Student: The target is a DUF3240 family protein from Algimonas, possibly just one domain of it: MFSNATKLTVIAERLLQDRLIDMLYAGGAKGHTLFDGSGKGEHGDRVGDRASVIHDFTIVQIDAVFGKDHQARKVAEEIAEDVFIDYAGIVYLSPVEVIRAKRF

The starting binder is a nanobody of 114 residues, numbered sequentially along the chain: QVQLVESGGGLVQAEGSLRLSCLVSGDLFGLFSTGWYRQAPGKQREFVARITKEGDTKYADSVRGRFTISKDNSKKTLYLQMGSLQPEDTAVYYCRLNAPRVYWGQGTQVTVSS

Predicted structure:
């Protein structure tokens, strides 16, 4: 019932969102989940918005589950080498157990 | 809007030198890393060199010590000085701007004869 898979998580500036999603799908992702990192960048005029850890900076988190660990690793390396050479961000891999892994 | 135009390619004998230029139109030059890639016939495009906006450089192992990347922000121009050229350096050379959206030039042919 459960199958082993690898979840790739990338956290980066929102302006990179479309590029990162394209890289994930080119590397074999079958879907992704997008998490808004807060929308707190230059738009926050309130004290609370300015005081938050990410208020002056808009970030996104993108998760994608890969059925093949080597696909996830290759994409993560490409992101680090091609994107993070010039942009702040992090990519990491998490082992997961999934149901219906044949769909990934 | 943003255009990258390479020049300086041509035919050169082995052990010769060439200097490639890439003129970047628009306001993005100097804000992002720029670099050179190349594609030989029948091969995938490969990294050659890049320079960050701060001036930090990185080179492929195959060109280290022979090629030098540099830029002139006032002229919005990226350079690649290629020395000790070998036939294996024959390729179309592309300029690349690593903004959030990646921009490529159309390429310039470098041919190194033996």
């Amino acid at each position: 019932m459960f199958s082993n898979a690898t979840k790739l998580t990338v956290i980066a500036e929102r302006l990179l969102q479309d590029r990162l999603i394209d890289m994930l799908y080119a590397g074999g992702a079958k879907g992704h989940t997008l998490f808004d990192g807060s929308g707190k960048g230059e738009h926050g005029d309130r004290v609370g918005d300015r005081a938050s850890v990410i208020h002056d900076f808009t970030i996104v988190q993108i998760d994608a589950v890969f059925g093949k660990d080597h696909q996830a690793r290759k994409v993560a390396e490409e992101i680090a080498e091609d994107v993070f050479i010039d942009y702040a961000g992090i990519v990491y891999l998490s082992p997961v157990e999934v149901i219906r892994a044949k769909r990934f | 809007q943003v255009q990258l135009v390479e020049s300086g390619g041509g035919l050169v004998q082995a052990e010769g030198s060439l200097r490639l230029s890439c003129l970047v139109s628009g306001d993005l030059f100097g804000l992002f890393s720029t670099g050179w890639y190349r594609q030989a016939p029948g091969k995938q495009r490969e990294f050659v060199a890049r320079i960050t906006k701060e001036g930090d450089t990185k080179y492929a192992d195959s060109v280290r010590g022979r090629f030098t990347i540099s830029k002139d922000n006032s002229k919005k121009t990226l350079y690649l000085q290629m020395g000790s050229l070998q036939p294996e350096d024959t390729a179309v050379y592309y300029c690349r701007l690593n903004a959030p959206r990646v921009y490529w030039g159309q390429g310039t042919q470098v041919t190194v004869s033996s």

Where do the two meet?

Tutor: The site combines the target's helical residues Leu15, Leu16, Asp18, Arg19, Glu81 and Asp82 with its loop residues Ile85, Asp86 and Tyr87. The nanobody approaches it with all three CDR loops. Every structure and binding outcome here is a computed prediction, not an assay result.

Student: What does V102A do to the starting nanobody?

Tutor: Predicted binding is sharply reduced. The binder's Val102, in CDR3, rests against the target's Arg19, and with alanine the complex cannot be placed reliably. Arginine has a hydrocarbon stem beneath its charged tip, and alanine may be too short to cover it. Valine stays.

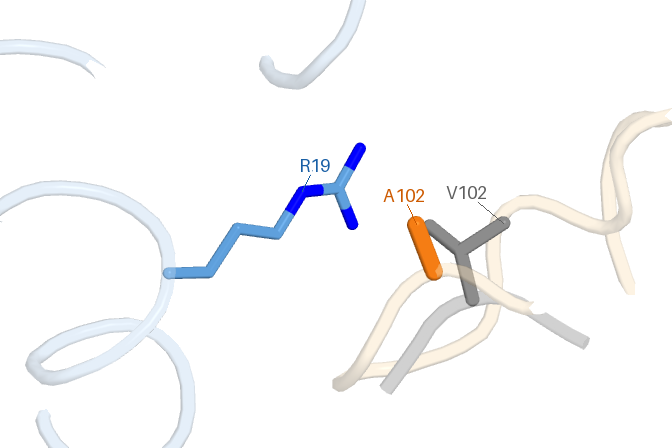
V102A beside the target's Arg19, with the old side chain gray, the new one orange and target residues blue. Throughout, dashed lines are the polar contacts of just the one model drawn; the text goes by what most predictions agree on, which may be fewer bonds.

Student: And F32L, in CDR1?

Tutor: This substitution is predicted to boost binding. The binder's Phe32 lies against the target's Tyr87, whereas leucine lies against its Asp86. Elsewhere, the binder's Lys58 gains a salt bridge to the target's Glu81. Removing the ring may let the nanobody settle a little differently. This mutant becomes the best design so far.

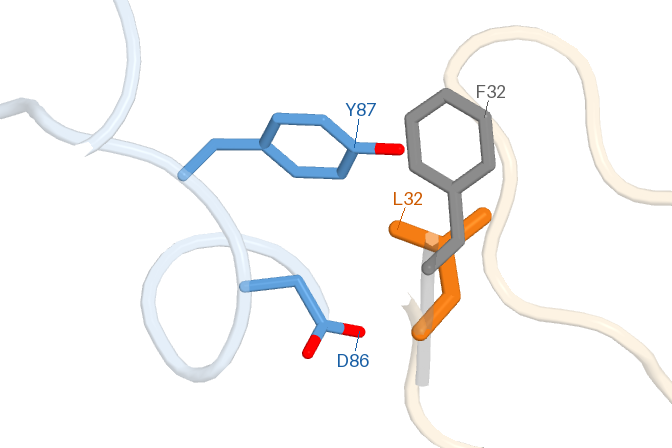
F32L with the target's Asp86 and Tyr87.

Student: What happens with S33R+P100G?

Tutor: Predicted binding is greatly reduced. The binder's Ser33, in CDR1, hydrogen-bonds to the target's Asp86, while its Pro100, in CDR3, nestles against the target's Leu15 and Tyr87. The mutant has no dependable bound arrangement. Arginine is much bulkier than serine, and glycine lacks proline's ring and stiffness, but this pair cannot tell us which matters more. Neither is kept.

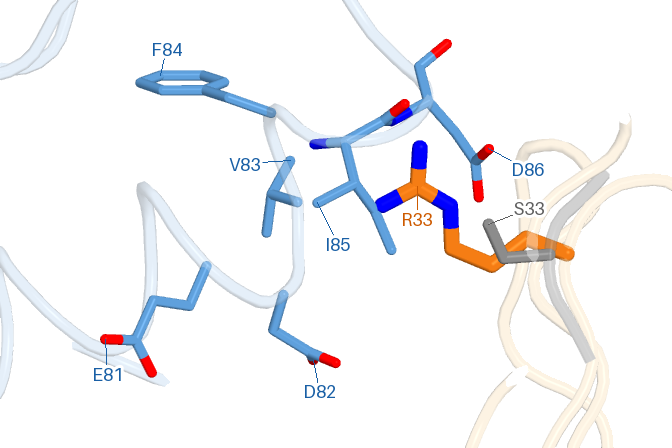
S33R overlaid on the earlier complex, near the target's Glu81, Asp82, Ile85 and Asp86.

Student: How about P100R alone?

Tutor: It is predicted to diminish binding severely. Proline's fit against the target's Leu15 and Tyr87 gives way to an uncertain placement of the whole binder. A long, charged side chain is probably a poor replacement for a compact ring on this nonpolar patch, so proline remains.

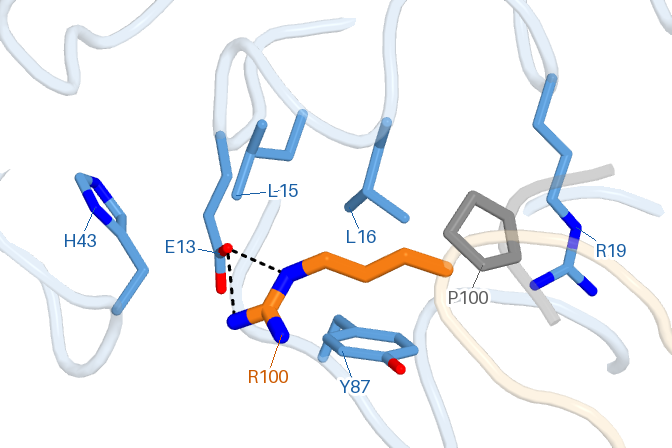
P100R among the target's Glu13, Leu15, Leu16, Arg19, His43 and Tyr87.

Student: What does L32A give?

Tutor: Predicted binding is essentially unchanged. Where the binder's leucine leans on the target's Asp86, alanine only grazes Asp86 and Tyr87. The binder's Pro100 also gains a backbone hydrogen bond to the target's Arg19. Since alanine does about as well, the earlier gain may owe more to losing phenylalanine than to leucine's own contact. The best design so far keeps leucine.

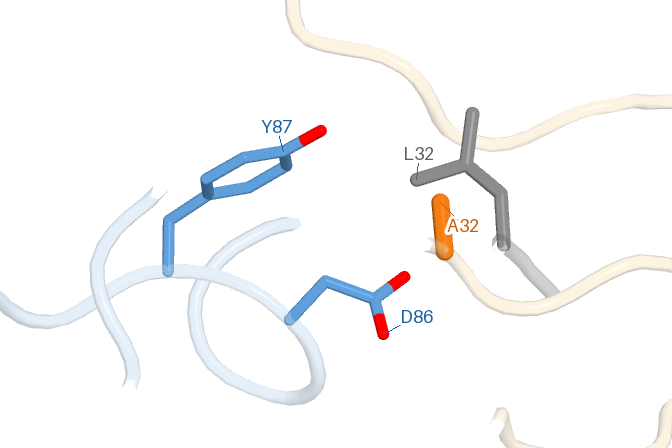
L32A next to the target's Asp86 and Tyr87.

Student: What about S33G+N98D?

Tutor: Together they are predicted to diminish binding drastically, leaving the binder's position unresolved. Its Asn98, in CDR3, is a hub: it hydrogen-bonds to the target's Arg19 and Asp86 and to the backbone of Asp82, and its own backbone bonds to the target's Tyr87. Aspartate loses the amide's hydrogen-bond donor and brings negative charge near those acidic residues, while glycine removes the hydroxyl of the binder's Ser33. Either could be responsible, and both are dropped.

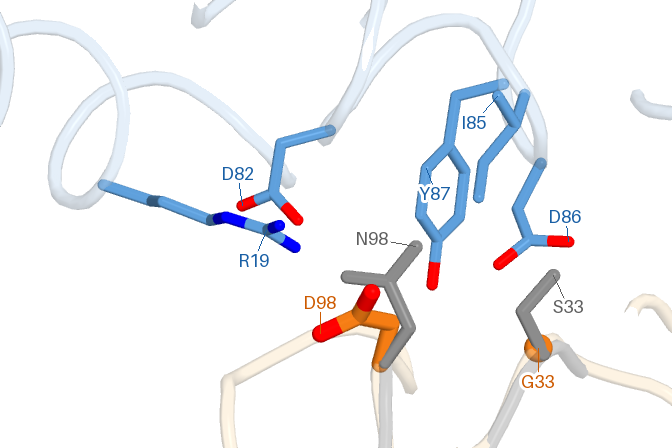
S33G+N98D overlaid on the earlier complex, with the target's Arg19, Asp82, Ile85, Asp86 and Tyr87.

Student: How does R96N fare?

Tutor: It leaves predicted binding about where it is. The binder's Arg96, in CDR3, forms a salt bridge with the target's Asp82 but also sits near the target's positively charged Arg19. Asparagine has no lasting contact with the target. Attraction and repulsion may roughly cancel, so a salt bridge has to be judged along with its neighbors. Arginine is retained.

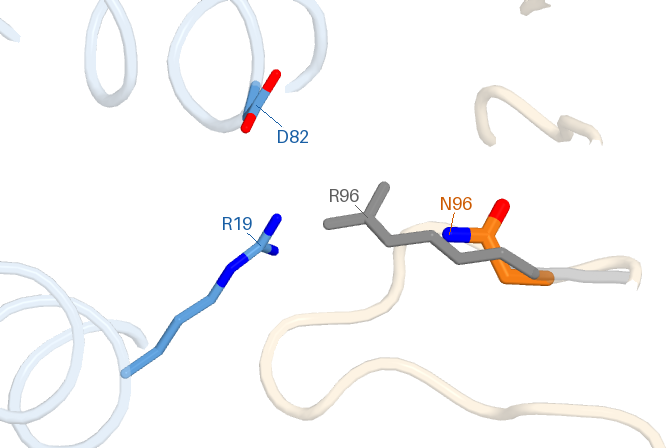
R96N with the target's Arg19 and Asp82.

Student: And P100E?

Tutor: Predicted binding is heavily reduced. The binder's proline no longer sits against the target's Leu15 and Tyr87, and no trustworthy complex emerges with glutamate. One might hope for attraction to the target's Arg19, but a negative charge appears to suit this spot no better than a positive one. Proline stays.

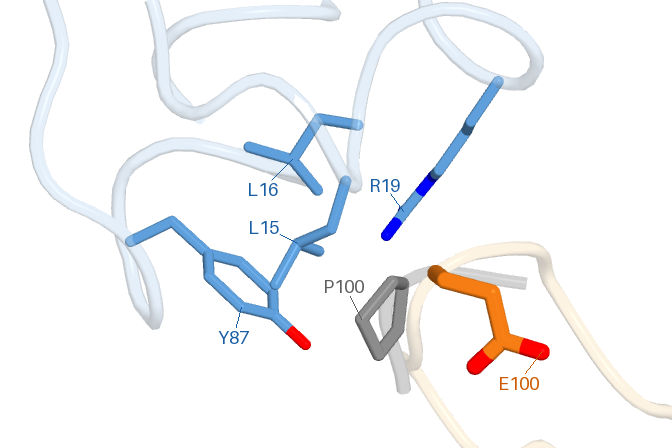
P100E near the target's Leu15, Leu16, Arg19 and Tyr87.

Student: What does P100F do?

Tutor: Phenylalanine is also predicted to diminish binding greatly. It is nonpolar like the target's Leu15 and the ring of its Tyr87, which proline touches, yet the binder's placement becomes unreliable. Hydrophobicity alone seems insufficient: proline's small size, or its restraint on the CDR3 backbone, may be what counts. The mutant is set aside.

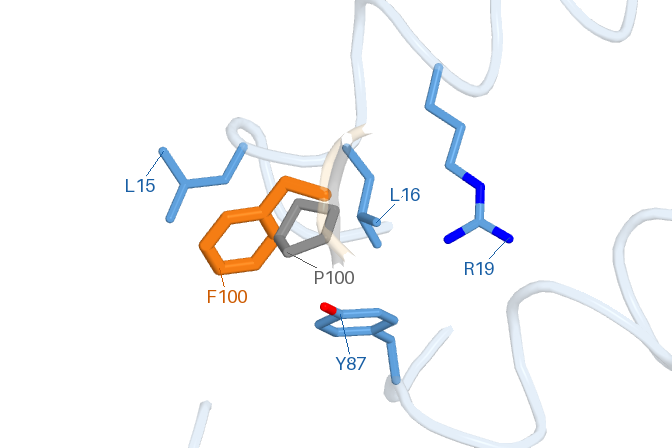
P100F near the target's Leu15, Leu16, Arg19 and Tyr87.

Student: And P100K?

Tutor: Again, predicted binding is strongly reduced. Lysine removes the ring that meets the target's Leu15 and Tyr87, and leaves no clear picture of the complex. Positive, negative and aromatic replacements all fare alike, which points to proline's shape as the likely requirement. It stays in place.

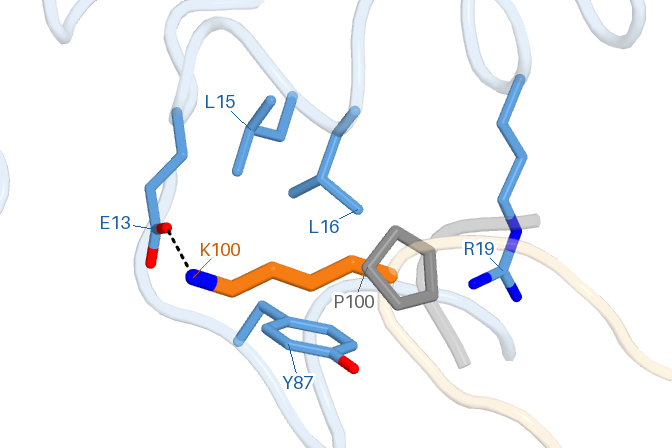
P100K among the target's Glu13, Leu15, Leu16, Arg19 and Tyr87.

Student: What comes of S33R+R50N?

Tutor: Predicted binding is reduced. The binder's Arg33 replaces serine's hydrogen bonds to the target's Asp86 with a salt bridge, and lies along the target's Ile85 and Asp86. In CDR2, the binder's Arg50 only brushes Ile85, and asparagine makes no regular contact. The binder also loses Leu32's contact with the target's Asp86 and Lys58's salt bridge to the target's Glu81. The new bridge may come at the cost of the surrounding fit, though the two substitutions cannot be separated. Neither carries forward.

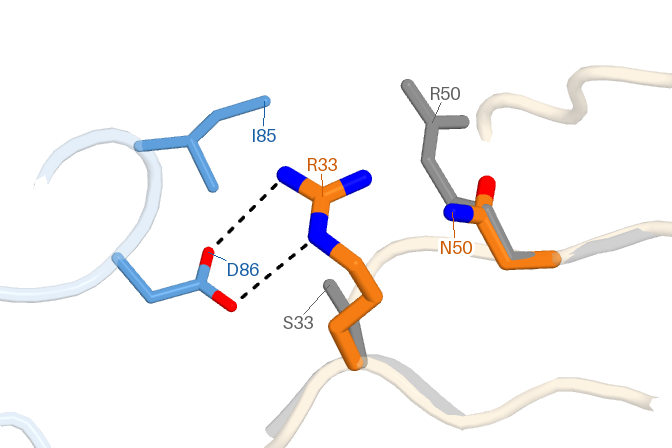
S33R+R50N, with the earlier binder overlaid on the mutant complex, at the target's Ile85 and Asp86.

Student: How does V102Y turn out?

Tutor: It is predicted to diminish binding by a large margin. Like valine, the binder's tyrosine lies against the target's Arg19, and it adds hydrogen bonds to the target's Arg19 and Asp82. Those contacts do not explain the loss. Considering alanine too, I infer that this position prefers a compact side chain of intermediate size. Valine is kept.

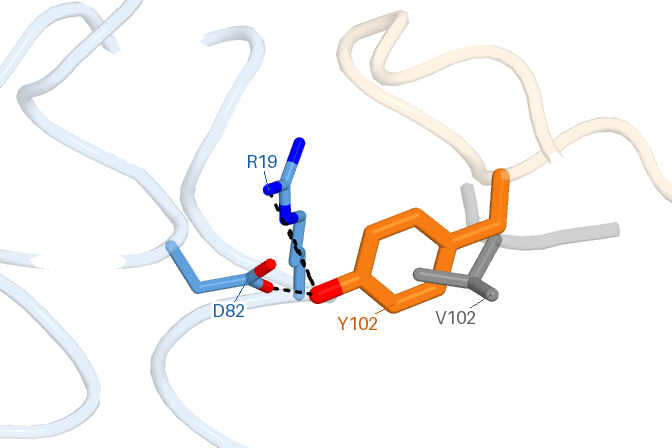
V102Y with the target's Arg19 and Asp82.

Student: What about S33T?

Tutor: Predicted binding is improved. The binder's threonine keeps serine's hydrogen bonds to the target's Asp86, through both side chain and backbone, so the contacts show no obvious cause. Its extra methyl group might steady the hydroxyl or add nonpolar surface near the target's Ile85. With F32L and S33T, this is now the best design so far.

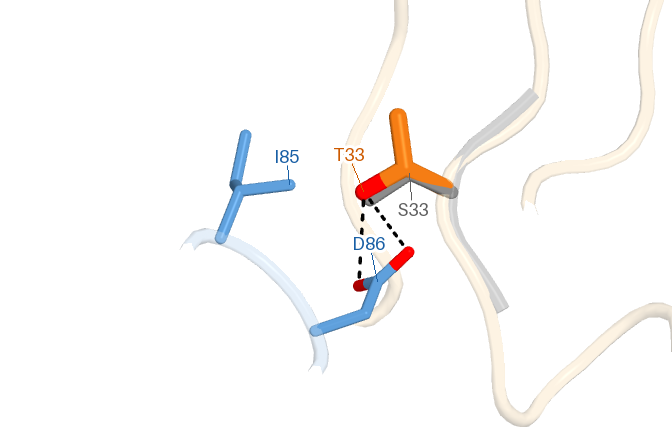
S33T beside the target's Ile85 and Asp86.

Student: And L32V on that design?

Tutor: Predicted binding is much the same. The binder's valine touches the target's Asp86 just as leucine does. The salt bridge from the binder's Lys58 to the target's Glu81 disappears, which suggests it contributes little. Position 32 seems to accept a range of aliphatic side chains, and leucine stays.

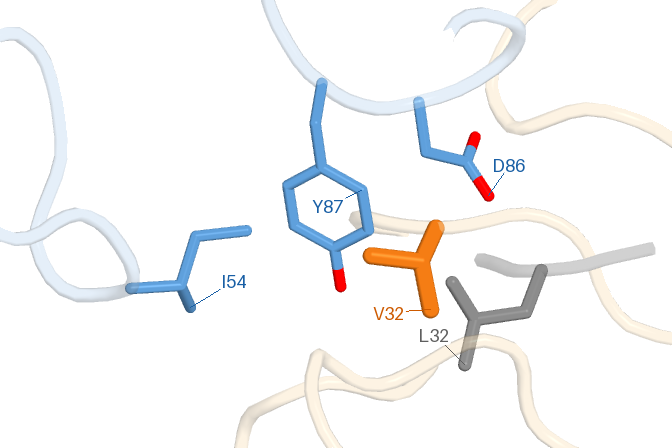
L32V with the target's Ile54, Asp86 and Tyr87.

Student: What happens with L32Y+N98Y?

Tutor: The pair is predicted to diminish binding steeply. Beforehand, the binder's Leu32 touches the target's Asp86, and its Asn98 ties together the target's Arg19, Asp82, Asp86 and Tyr87. With both tyrosines, no convincing bound arrangement appears. A large ring is unlikely to reproduce asparagine's bonding geometry, and an aromatic residue at position 32 has already fared less well than leucine. Either may contribute, and both are discarded.

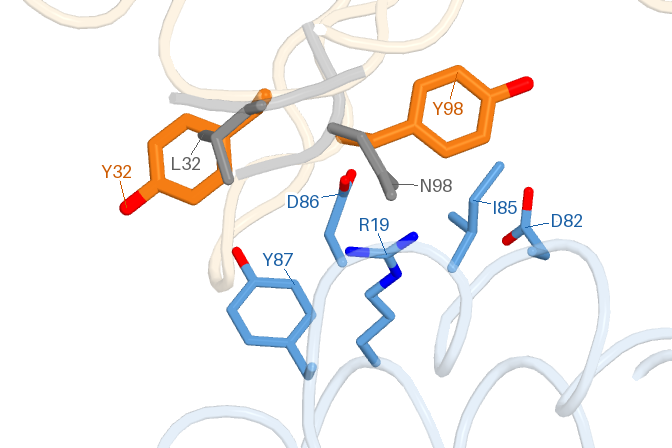
L32Y+N98Y with the target's Arg19, Asp82, Ile85, Asp86 and Tyr87.

Student: And D56T+V102P?

Tutor: Predicted binding is improved. The binder's position 56, in CDR2, makes no persistent target contact as either aspartate or threonine. Its Pro102 rests against the target's Arg19 as valine does, and its Pro100 gains a backbone hydrogen bond to Arg19. Proline is close to valine in size and may stiffen CDR3, while removing a negative charge could help near an acidic site. Neither substitution can take the credit alone, and both are carried forward.

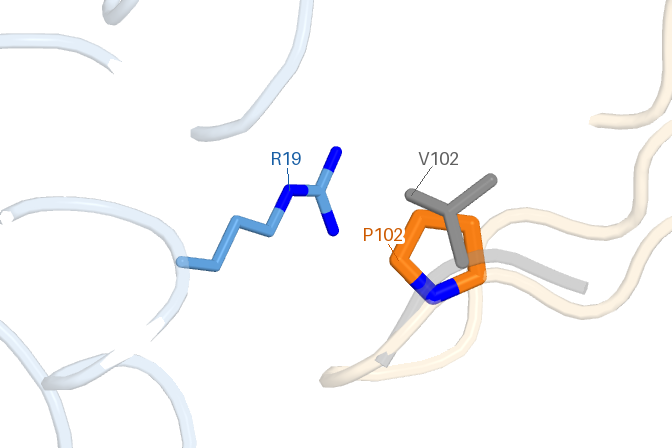
V102P against the target's Arg19.

Student: Which design comes out best overall?

Tutor: That mutant, F32L+S33T+D56T+V102P. Its predicted binding is greatly improved over the start, and its interface is modelled with confidence. Its sequence is: QVQLVESGGGLVQAEGSLRLSCLVSGDLFGLLTTGWYRQAPGKQREFVARITKEGTTKYADSVRGRFTISKDNSKKTLYLQMGSLQPEDTAVYYCRLNAPRPYWGQGTQVTVSS

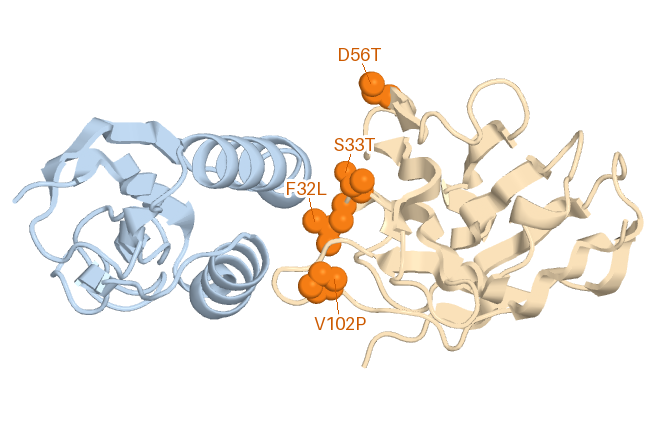
The final complex, with the target pale blue, the binder pale orange and side chains that differ from the start as orange spheres.

Student: So what does this target want from a binder?

Tutor: The predictions favor a compact CDR3 fitted around the target's Arg19. The binder's Pro100 covers the target's Leu15 and Tyr87, and every replacement tried fares far worse. Position 102 suits valine or, alongside D56T, proline. The binder's Asn98 supplies a hydrogen-bond network that looks worth preserving, although it is only ever changed together with another residue.

At the target's Asp86, they favor a small hydroxyl side chain at binder position 33, preferably threonine, with an aliphatic neighbor at 32. In the final model, the binder's Thr33, Arg50 and Thr52 all touch the target's Ile85. Salt bridges seem less decisive: those from the binder's Lys58 and Arg96 can go with little predicted change, and the one from its Arg101 to the target's Asp18 is untested.

The predictions argue against charged or aromatic residues at binder position 100, alanine or tyrosine at 102, and phenylalanine at 32. Here they favor a close fit over extra polar contacts from larger side chains.